# Side chain by side chain: a minibinder for 5-formyltetrahydrofolate cyclo-ligase

The target was 5-formyltetrahydrofolate cyclo-ligase from Paenibacillus, an enzyme of folate metabolism. The site lay mostly along a helical stretch that mixed nonpolar side chains with charged and polar ones. The binder was a helical miniprotein of 67 residues.

Target sequence: MERVQDKQALRDKMKRIRSQVPAASRELQSKAASLLAESEWLAPLRKARGRELNVCCYLSFGDEPDTGYLLQSCKAQGDRLIVPRLVGRTMKLHLLEQHQELVPGLWGIPEPPGDAEEWGSERYGEIDAIIIPGLAFDNWGGRIGFGAGYYDRLIAQIRAQEAFRVRDHESSNFPAELGAIALREQILEERVPMEPHDFRVDRIFTPDGIMEINDA

Starting binder: MTEKEKKQRKKALEQKKALRELAKKSPEAKKKADNAINEVDYAINNGKLTDIPLSVFQDMIEKLKKM

Predicted structure:
């Protein structure tokens, strides 16, 4: 109960802080963080895996870091773009093909078009990289999200599918790597309150640099 | 300060001058340019001036030229 109240208070504070970032500052910061993610993470990852990537990246809106720069970069590199869409209390993933455009969804939030191919859960083990949203991050990969658990469930499903593919001797499949694009204002010096089951991100990209979180 | 760092700082100062001129184009351009100048100043004052921020500042300059 106290931990739930602490998390909610932190969510409210971080929503307020994020809303106060000027639009131009958010634009410049998002682009810098996205360029760092491309140069220091995704480009080396493509080289290591010897192919274009299957990249899962949320469609930003409102005061979120603008993921459009990262999506455009991945598209230009020939990556497959996998985008989430909320359907009731579930999150479905869709392949956004090169010719397809995003459409306005509920509340103006961008969504894949209605005919976009579903990326079914049997293919979750094929995802190479996931850009994780959050309200705040710490220097240890801790994260506080919006409270609905969508990404906790998605990550659990991805990890389960990855384990299944290893048993099939498909050595070309690698575990998905978890990265976050963050504004400098979203980085906390103190640890984010975390439950034992909460996943952590592997890398956080800000306009000021990269936090690599492997064993701390 | 290294020669690379001196070159980066010189480029950032040139970018600030360009942004001040572009701010004269319109109230919208001024708002964007002033915020970009604040980001340049942040990078200079906090030792965060690297090639990535410099390229982003340049992209904003190019956008403002097209307004």
């Amino acid at each position: 109960m106290e931990r739930v109240q602490d998390k909610q208070a932190l969510r409210d504070k971080m929503k307020r802080i994020r809303s106060q970032v000027p639009a131009a500052s958010r634009e410049l910061q998002s682009k810098a963080a996205s360029l760092l993610a491309e140069s220091e993470w995704l480009a080396p990852l493509r080289k290591a895996r010897g192919r274009e990537l299957n990249v899962c990246c949320y469609l930003s809106f409102g005061d979120e870091p603008d993921t459009g720069y990262l999506l455009q970069s991945c598209k230009a590199q020939g990556d497959r773009l996998i985008v989430p869409r909320l359907v009731g209390r579930t999150m479905k993933l869709h392949l956004l093909e090169q010719h397809q455009e995003l459409v306005p969804g509920l509340w103006g939030i961008p969504e894949p078009p209605g005919d976009a191919e579903e990326w079914g859960s049997e293919r979750y083990g094929e995802i190479d990289a996931i850009i994780i949203p959050g309200l705040a991050f710490d220097n240890w990969g801790g994260r506080i999200g919006f409270g609905a658990g969508y990404y906790d469930r998605l990550i659990a499903q991805i990890r389960a599918q990855e384990a299944f593919r290893v048993r099939d001797h498909e050595s070309s499949n690698f575990p998905a790597e978890l990265g976050a694009i963050a504004l400098r204002e979203q980085i906390l010096e103190e640890r984010v309150p975390m439950e034992p089951h909460d996943f952590r991100v592997d890398r956080i990209f800000t306009p000021d640099g990269i936090m690599e979180i492997n064993d701390a | 300060m290294t020669e690379k760092e001196k070159k980066q700082r010189k480029k950032a100062l040139e970018q600030k001058k360009a942004l001040r001129e572009l701010a004269k184009k319109s109230p919208e351009a001024k708002k964007k340019a002033d915020n970009a100048i604040n980001e340049v100043d942040y990078a200079i004052n906090n030792g965060k001036l690297t090639d990535i921020p410099l390229s982003v500042f340049q992209d904003m300059i190019e956008k403002l030229k097209k307004m």

On the target, L28, A32, L35 and L36 formed a hydrophobic strip, with P22, A24, S25, E27 and K31 nearby. R184, P207 and D208 joined the site from later in the chain. The binder faced this surface with its second and third helices and the loop between them.

Every structure and binding outcome here came from computation, not from experiment. A script chose the swaps, and each mutant was built from and compared with the best design so far, called the reference.

## Mutant 1: N35->F + V56->I + K63->Y

In the starting binder, N35 rested against target A24, V56 sat among target L28, K31 and A32, and K63 formed a salt bridge with target E27. When these swaps were applied, predicted contact with the target weakened sharply.

The mutant could not be placed reliably on the target. Tyrosine cannot replace lysine's charge, and the other swaps added bulk at the interface, but any of them could have been responsible. The starting design remained the reference.

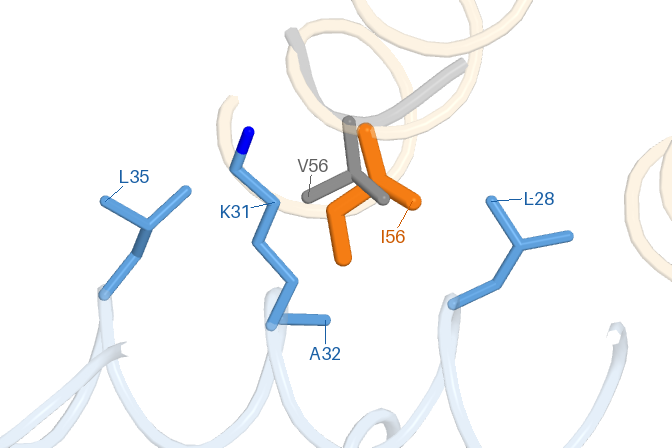
V56->I laid onto the reference pose beside target L28, K31, A32 and L35, with the old side chain gray, the new one orange and target residues blue, as in all the close-ups. Here and below, any dashes link polar atoms that lie close in one sampled model; the text follows the consensus of the predictions, so the two can differ.

## Mutant 2: E39->D + V56->F + D59->E

Binder E39 hydrogen-bonded to target S25, lay against L28 and made a salt bridge with R184. Binder V56 occupied the hydrophobic strip, and D59 paired with target K31. Carrying these swaps, the design was probably a much weaker binder than the reference.

No dependable pose emerged, although the charges were preserved. Aspartate may have been too short, phenylalanine too large or glutamate too long; their effects could not be separated.

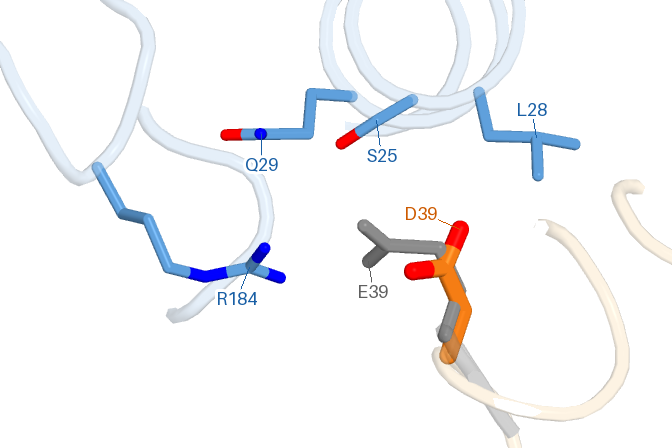
E39->D laid onto the reference pose, with target S25, L28, Q29 and R184.

## Mutant 3: P53->L

Binder P53, near the start of the third helix, only grazed target P207. Swapping it for leucine rendered the binder far stickier toward the target in the prediction.

L53 brushed target A32 as well as P207, while binder Y42 lost its hydrogen bond and packing with target D208. Those contacts hardly explain so large a gain. Leucine may have extended the hydrophobic face, or removing proline's rigid ring may have let the helix settle differently. P53->L was carried forward in the new reference.

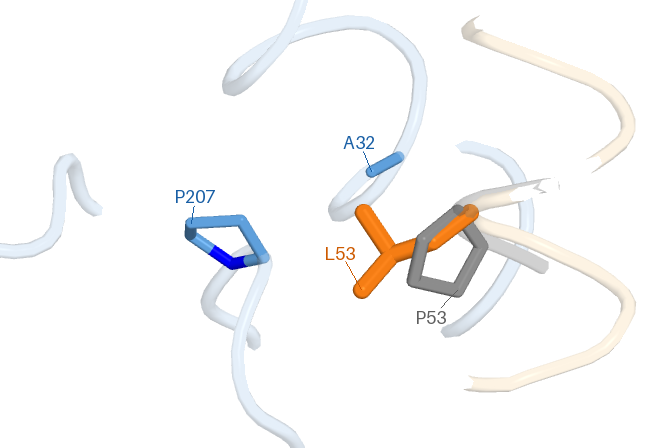
P53->L with target A32 and P207.

## Mutant 4: E39->A

In the new reference, E39 on the binder's second helix still linked target S25, L28 and R184. With alanine there, the predicted affinity fell steeply.

The complex no longer had a trustworthy arrangement. Alanine has neither a carboxylate for the serine and arginine nor the length to lie along the leucine. Since this swap came alone, it suggested that E39 anchored the interface.

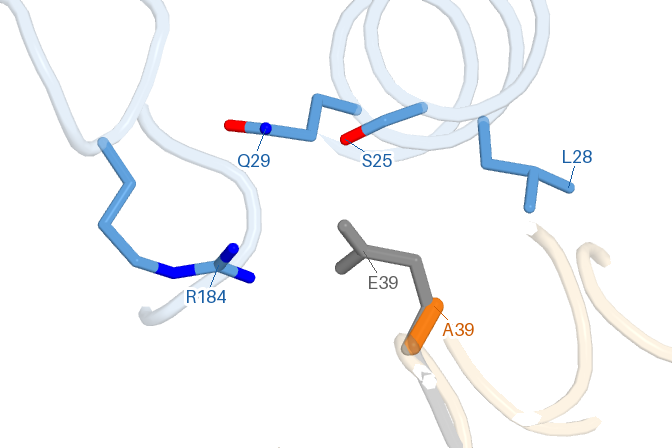
E39->A laid onto the reference pose, with target S25, L28, Q29 and R184.

## Mutant 5: K32->M

Binder K32 sat on the second helix at the rim of the interface, just skimming target A24. When methionine was introduced into the reference, predicted binding improved.

M32 touched A24 just as lightly, and binder N35 lost its contact with that alanine, so the contacts offered no clear explanation. An uncharged, flexible chain may simply suit a nonpolar neighbor better than lysine does. K32->M joined P53->L in the reference.

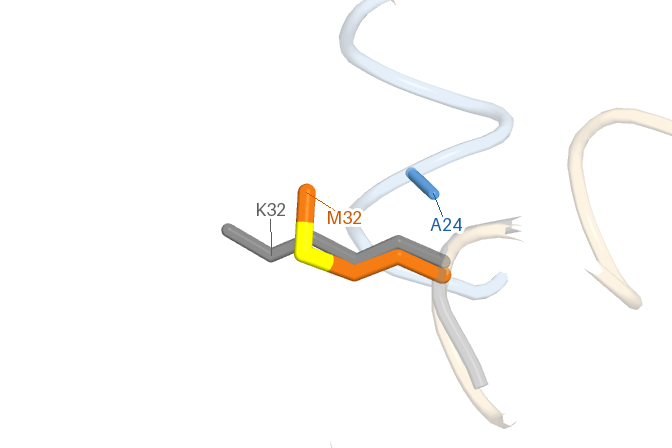
K32->M with target A24.

## Mutant 6: Y42->E + L53->V + V56->T

Binder Y42 leaned on target R184, L53 lay lightly against target A32 and P207, and V56 nestled by target L28, K31 and A32. Once these swaps were made, modelled contact with the target weakened greatly.

The binding pose became uncertain. Glutamate might in principle pair with arginine, but it removed the aromatic ring. Valine shortened the reach at position 53, and threonine put a hydroxyl on the hydrophobic strip. None of these could be singled out.

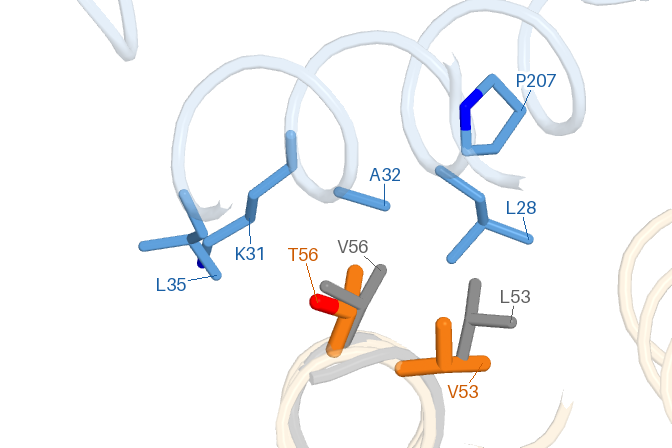
V56->T and L53->V laid onto the reference pose, with target L28, K31, A32, L35 and P207.

## Mutant 7: E39->L

Binder E39 touched target L28 with its stem and engaged S25 and R184 with its charged tip. Carrying leucine instead, the design was probably a far weaker binder than the reference.

No convincing complex formed in the prediction. Leucine could offer nonpolar surface to target L28, but neither a hydrogen bond nor a salt bridge. Hydrophobic contact alone was apparently not enough here.

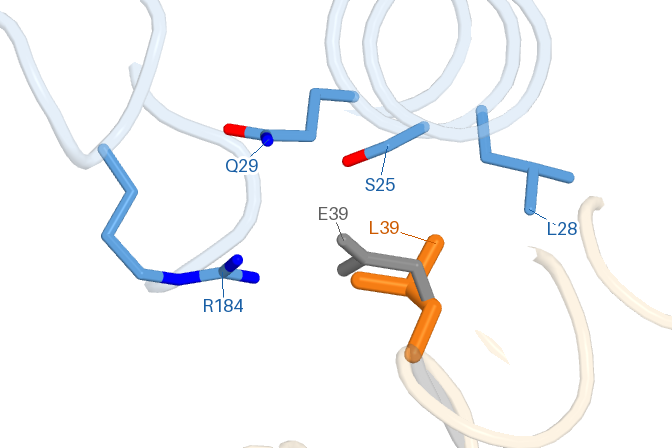
E39->L laid onto the reference pose, with target S25, L28, Q29 and R184.

## Mutant 8: Y42->N

Binder Y42, about one helical turn beyond E39, rested against target R184. Asparagine in its place left the binder much less sticky toward the target, as computed.

N42 scarcely reached R184, and although binder N35 regained contact with target A24, that did not compensate. An aromatic ring gives arginine a broad surface to lie against, which a small amide probably could not supply. Tyrosine stayed.

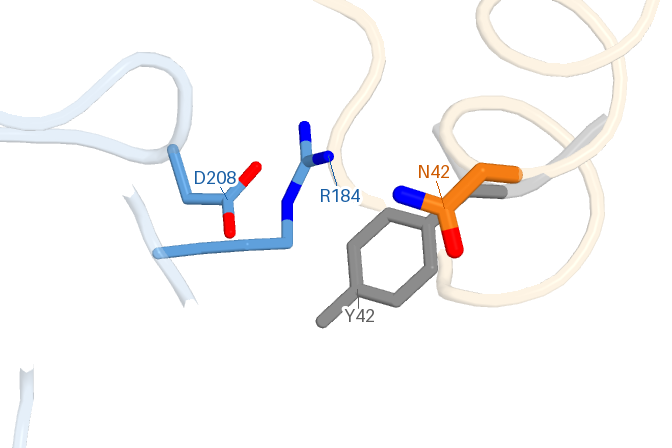
Y42->N with target R184 and D208.

## Mutant 9: L19->F + N35->H + T50->S

Binder N35 now lay against target P22. Neither L19, in the binder's first helix, nor T50, in its loop, had any consistent contact with the target. With these swaps, the predicted affinity rose.

H35 kept the contact with P22, F19 and S50 remained off the interface, and binder M60 gained contact with target E27. A subtle shift in the binder's fold or seating was possible, but this mutant alone could not assign the credit. All three swaps entered the reference.

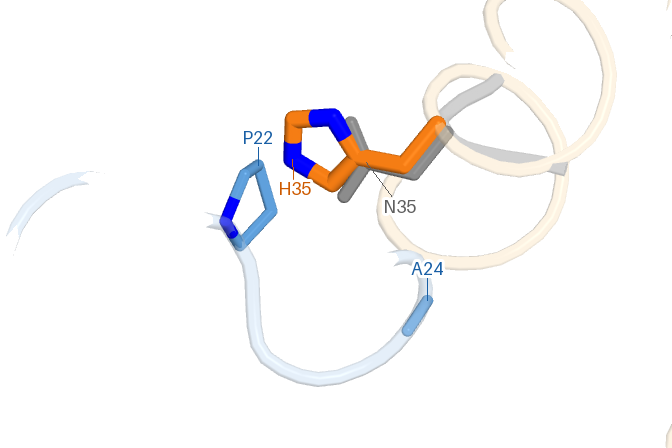
N35->H with target P22 and A24.

## Mutant 10: E39->N

Binder E39 had kept its hydrogen bond to target S25, its contact with L28 and its salt bridge to R184. When asparagine was introduced into the reference, predicted binding declined drastically.

The mutant had no well-defined position on the target. Asparagine can hydrogen-bond, but it is neutral and shorter than glutamate, so polarity without charge and reach seemed insufficient.

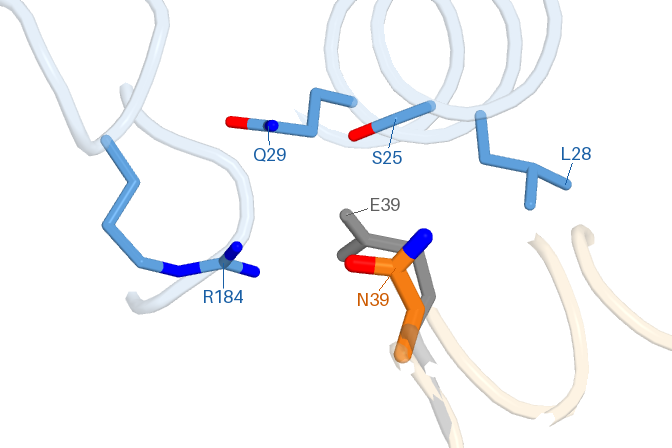
E39->N laid onto the reference pose, with target S25, L28, Q29 and R184.

## Mutant 11: E39->T

This swap put a small, branched alcohol where binder E39 had spanned target S25, L28 and R184. With it applied, contact with the target was expected to weaken severely.

Again, the pose was unreliable. Threonine's uncharged hydroxyl sits close to the backbone and probably could not stand in for the carboxylate. Its branching is also less favorable in a helix.

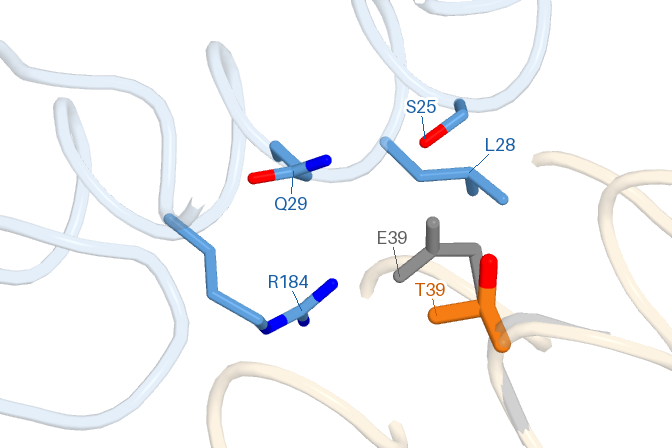
E39->T laid onto the reference pose, with target S25, L28, Q29 and R184.

## Mutant 12: M32->L + E39->M + V56->Y

Binder M32 brushed target A24, E39 bridged target S25 and R184 beside L28, and V56 met target L28, K31 and A32. Carrying these swaps, the mutant probably bound far more weakly than the reference.

It found no credible placement. Methionine has roughly glutamate's reach but no charge, which fitted the earlier losses at position 39. Tyrosine could also have crowded the hydrophobic strip, and the effect of leucine at position 32 stayed unknown.

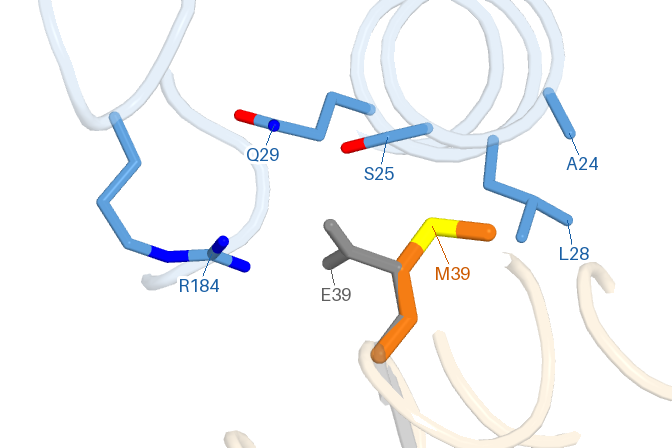
E39->M laid onto the reference pose, with target A24, S25, L28, Q29 and R184.

## Mutant 13: H35->W

Binder H35 sat against target P22 at the edge of the site. Tryptophan there made the modelled binder much less sticky toward the target.

No reliable binding geometry remained. Aromatic rings often stack well on proline, but this spot had accommodated asparagine and histidine and may have lacked room for a double ring. Phenylalanine in mutant 1 was consistent with a size limit, though it came with other swaps.

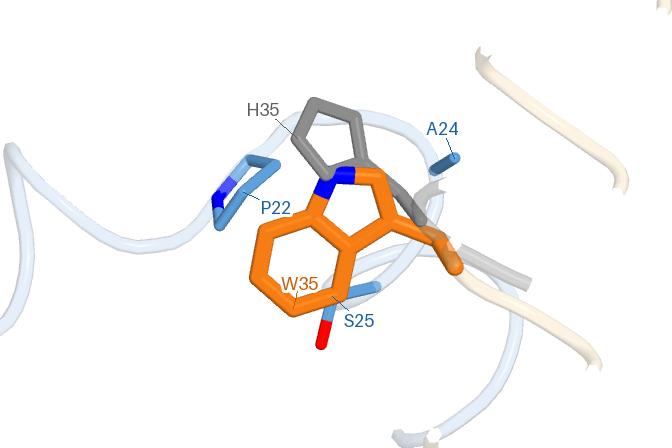
H35->W with target P22, A24 and S25.

## Mutant 14: A36->I + E39->V + L53->F

Binder A36 just reached target L28, E39 engaged target S25, L28 and R184, and L53 skimmed target A32 and P207. With these swaps, the computed affinity dropped a long way.

The mutant could not be positioned with any certainty. Losing the glutamate was a plausible cause by itself, so little could be learned about the extra bulk at positions 36 and 53.

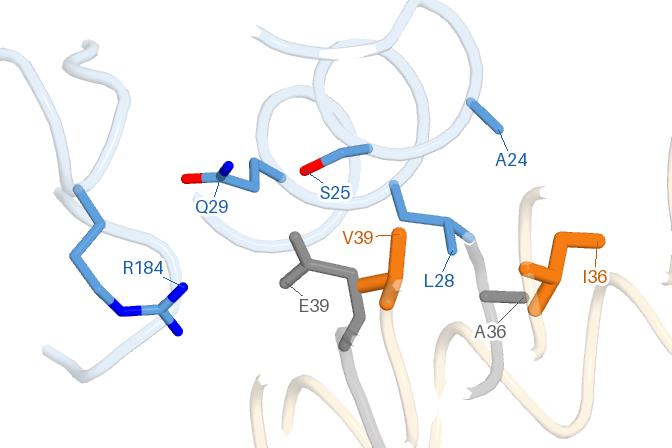
E39->V and A36->I with target A24, S25, L28, Q29 and R184.

## Mutant 15: H35->N

This swap returned binder H35, which lay against target P22, to the original asparagine. When it was introduced into the reference, predicted binding held about steady.

N35 touched P22 as histidine had. This suggested that the gain in mutant 9 owed more to L19->F, T50->S or both, although neither touched the target consistently. The reference kept H35.

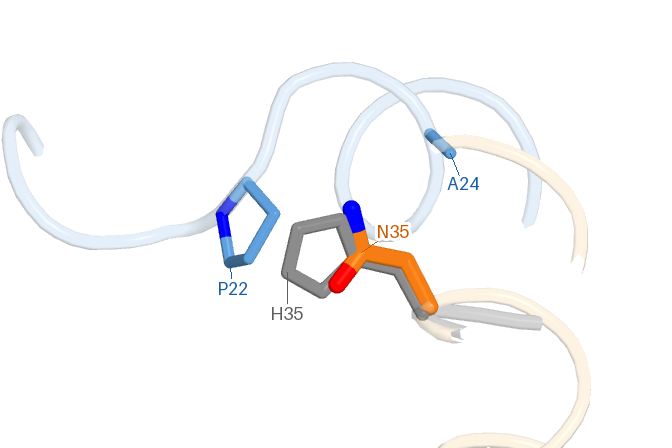
H35->N with target P22 and A24.

## What the target wants from a binder

The best design was mutant 9, carrying L19->F + K32->M + N35->H + T50->S + P53->L. It was predicted to bind far better than the starting design, with a confidently modelled interface.

Final binder: MTEKEKKQRKKALEQKKAFRELAKKSPEAKKMADHAINEVDYAINNGKLSDILLSVFQDMIEKLKKM

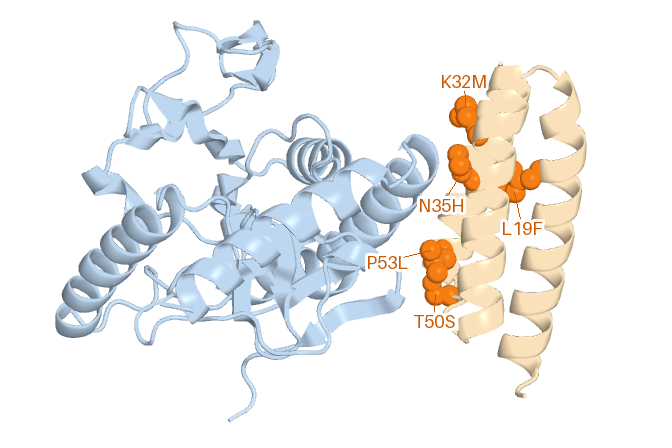
The whole final complex, with the target pale blue, the binder pale orange and side chains that differ from the start as orange spheres.

Above all, the predictions favored glutamate at binder position 39, where its length and charge suited target S25, L28 and R184. Alanine, leucine, asparagine and threonine each caused a large predicted loss on their own. Beside it, position 42 did much better with tyrosine's ring against R184 than with a small amide.

On the binder's third helix, I52, V56 and M60 covered the target's hydrophobic strip, while D59 and K63 met the opposite charges of target K31 and E27. Binder K48, in the loop, lay against target D208. None of these was swapped alone, so their roles rested mainly on the modelled contacts. Every mutant that changed V56 fared badly, making valine the cautious choice.

At the rim, the predictions favored leucine over proline at binder position 53 and methionine over lysine at 32, while position 35 accepted histidine or asparagine. They argued against replacing E39, shrinking Y42 or putting something as bulky as tryptophan at position 35.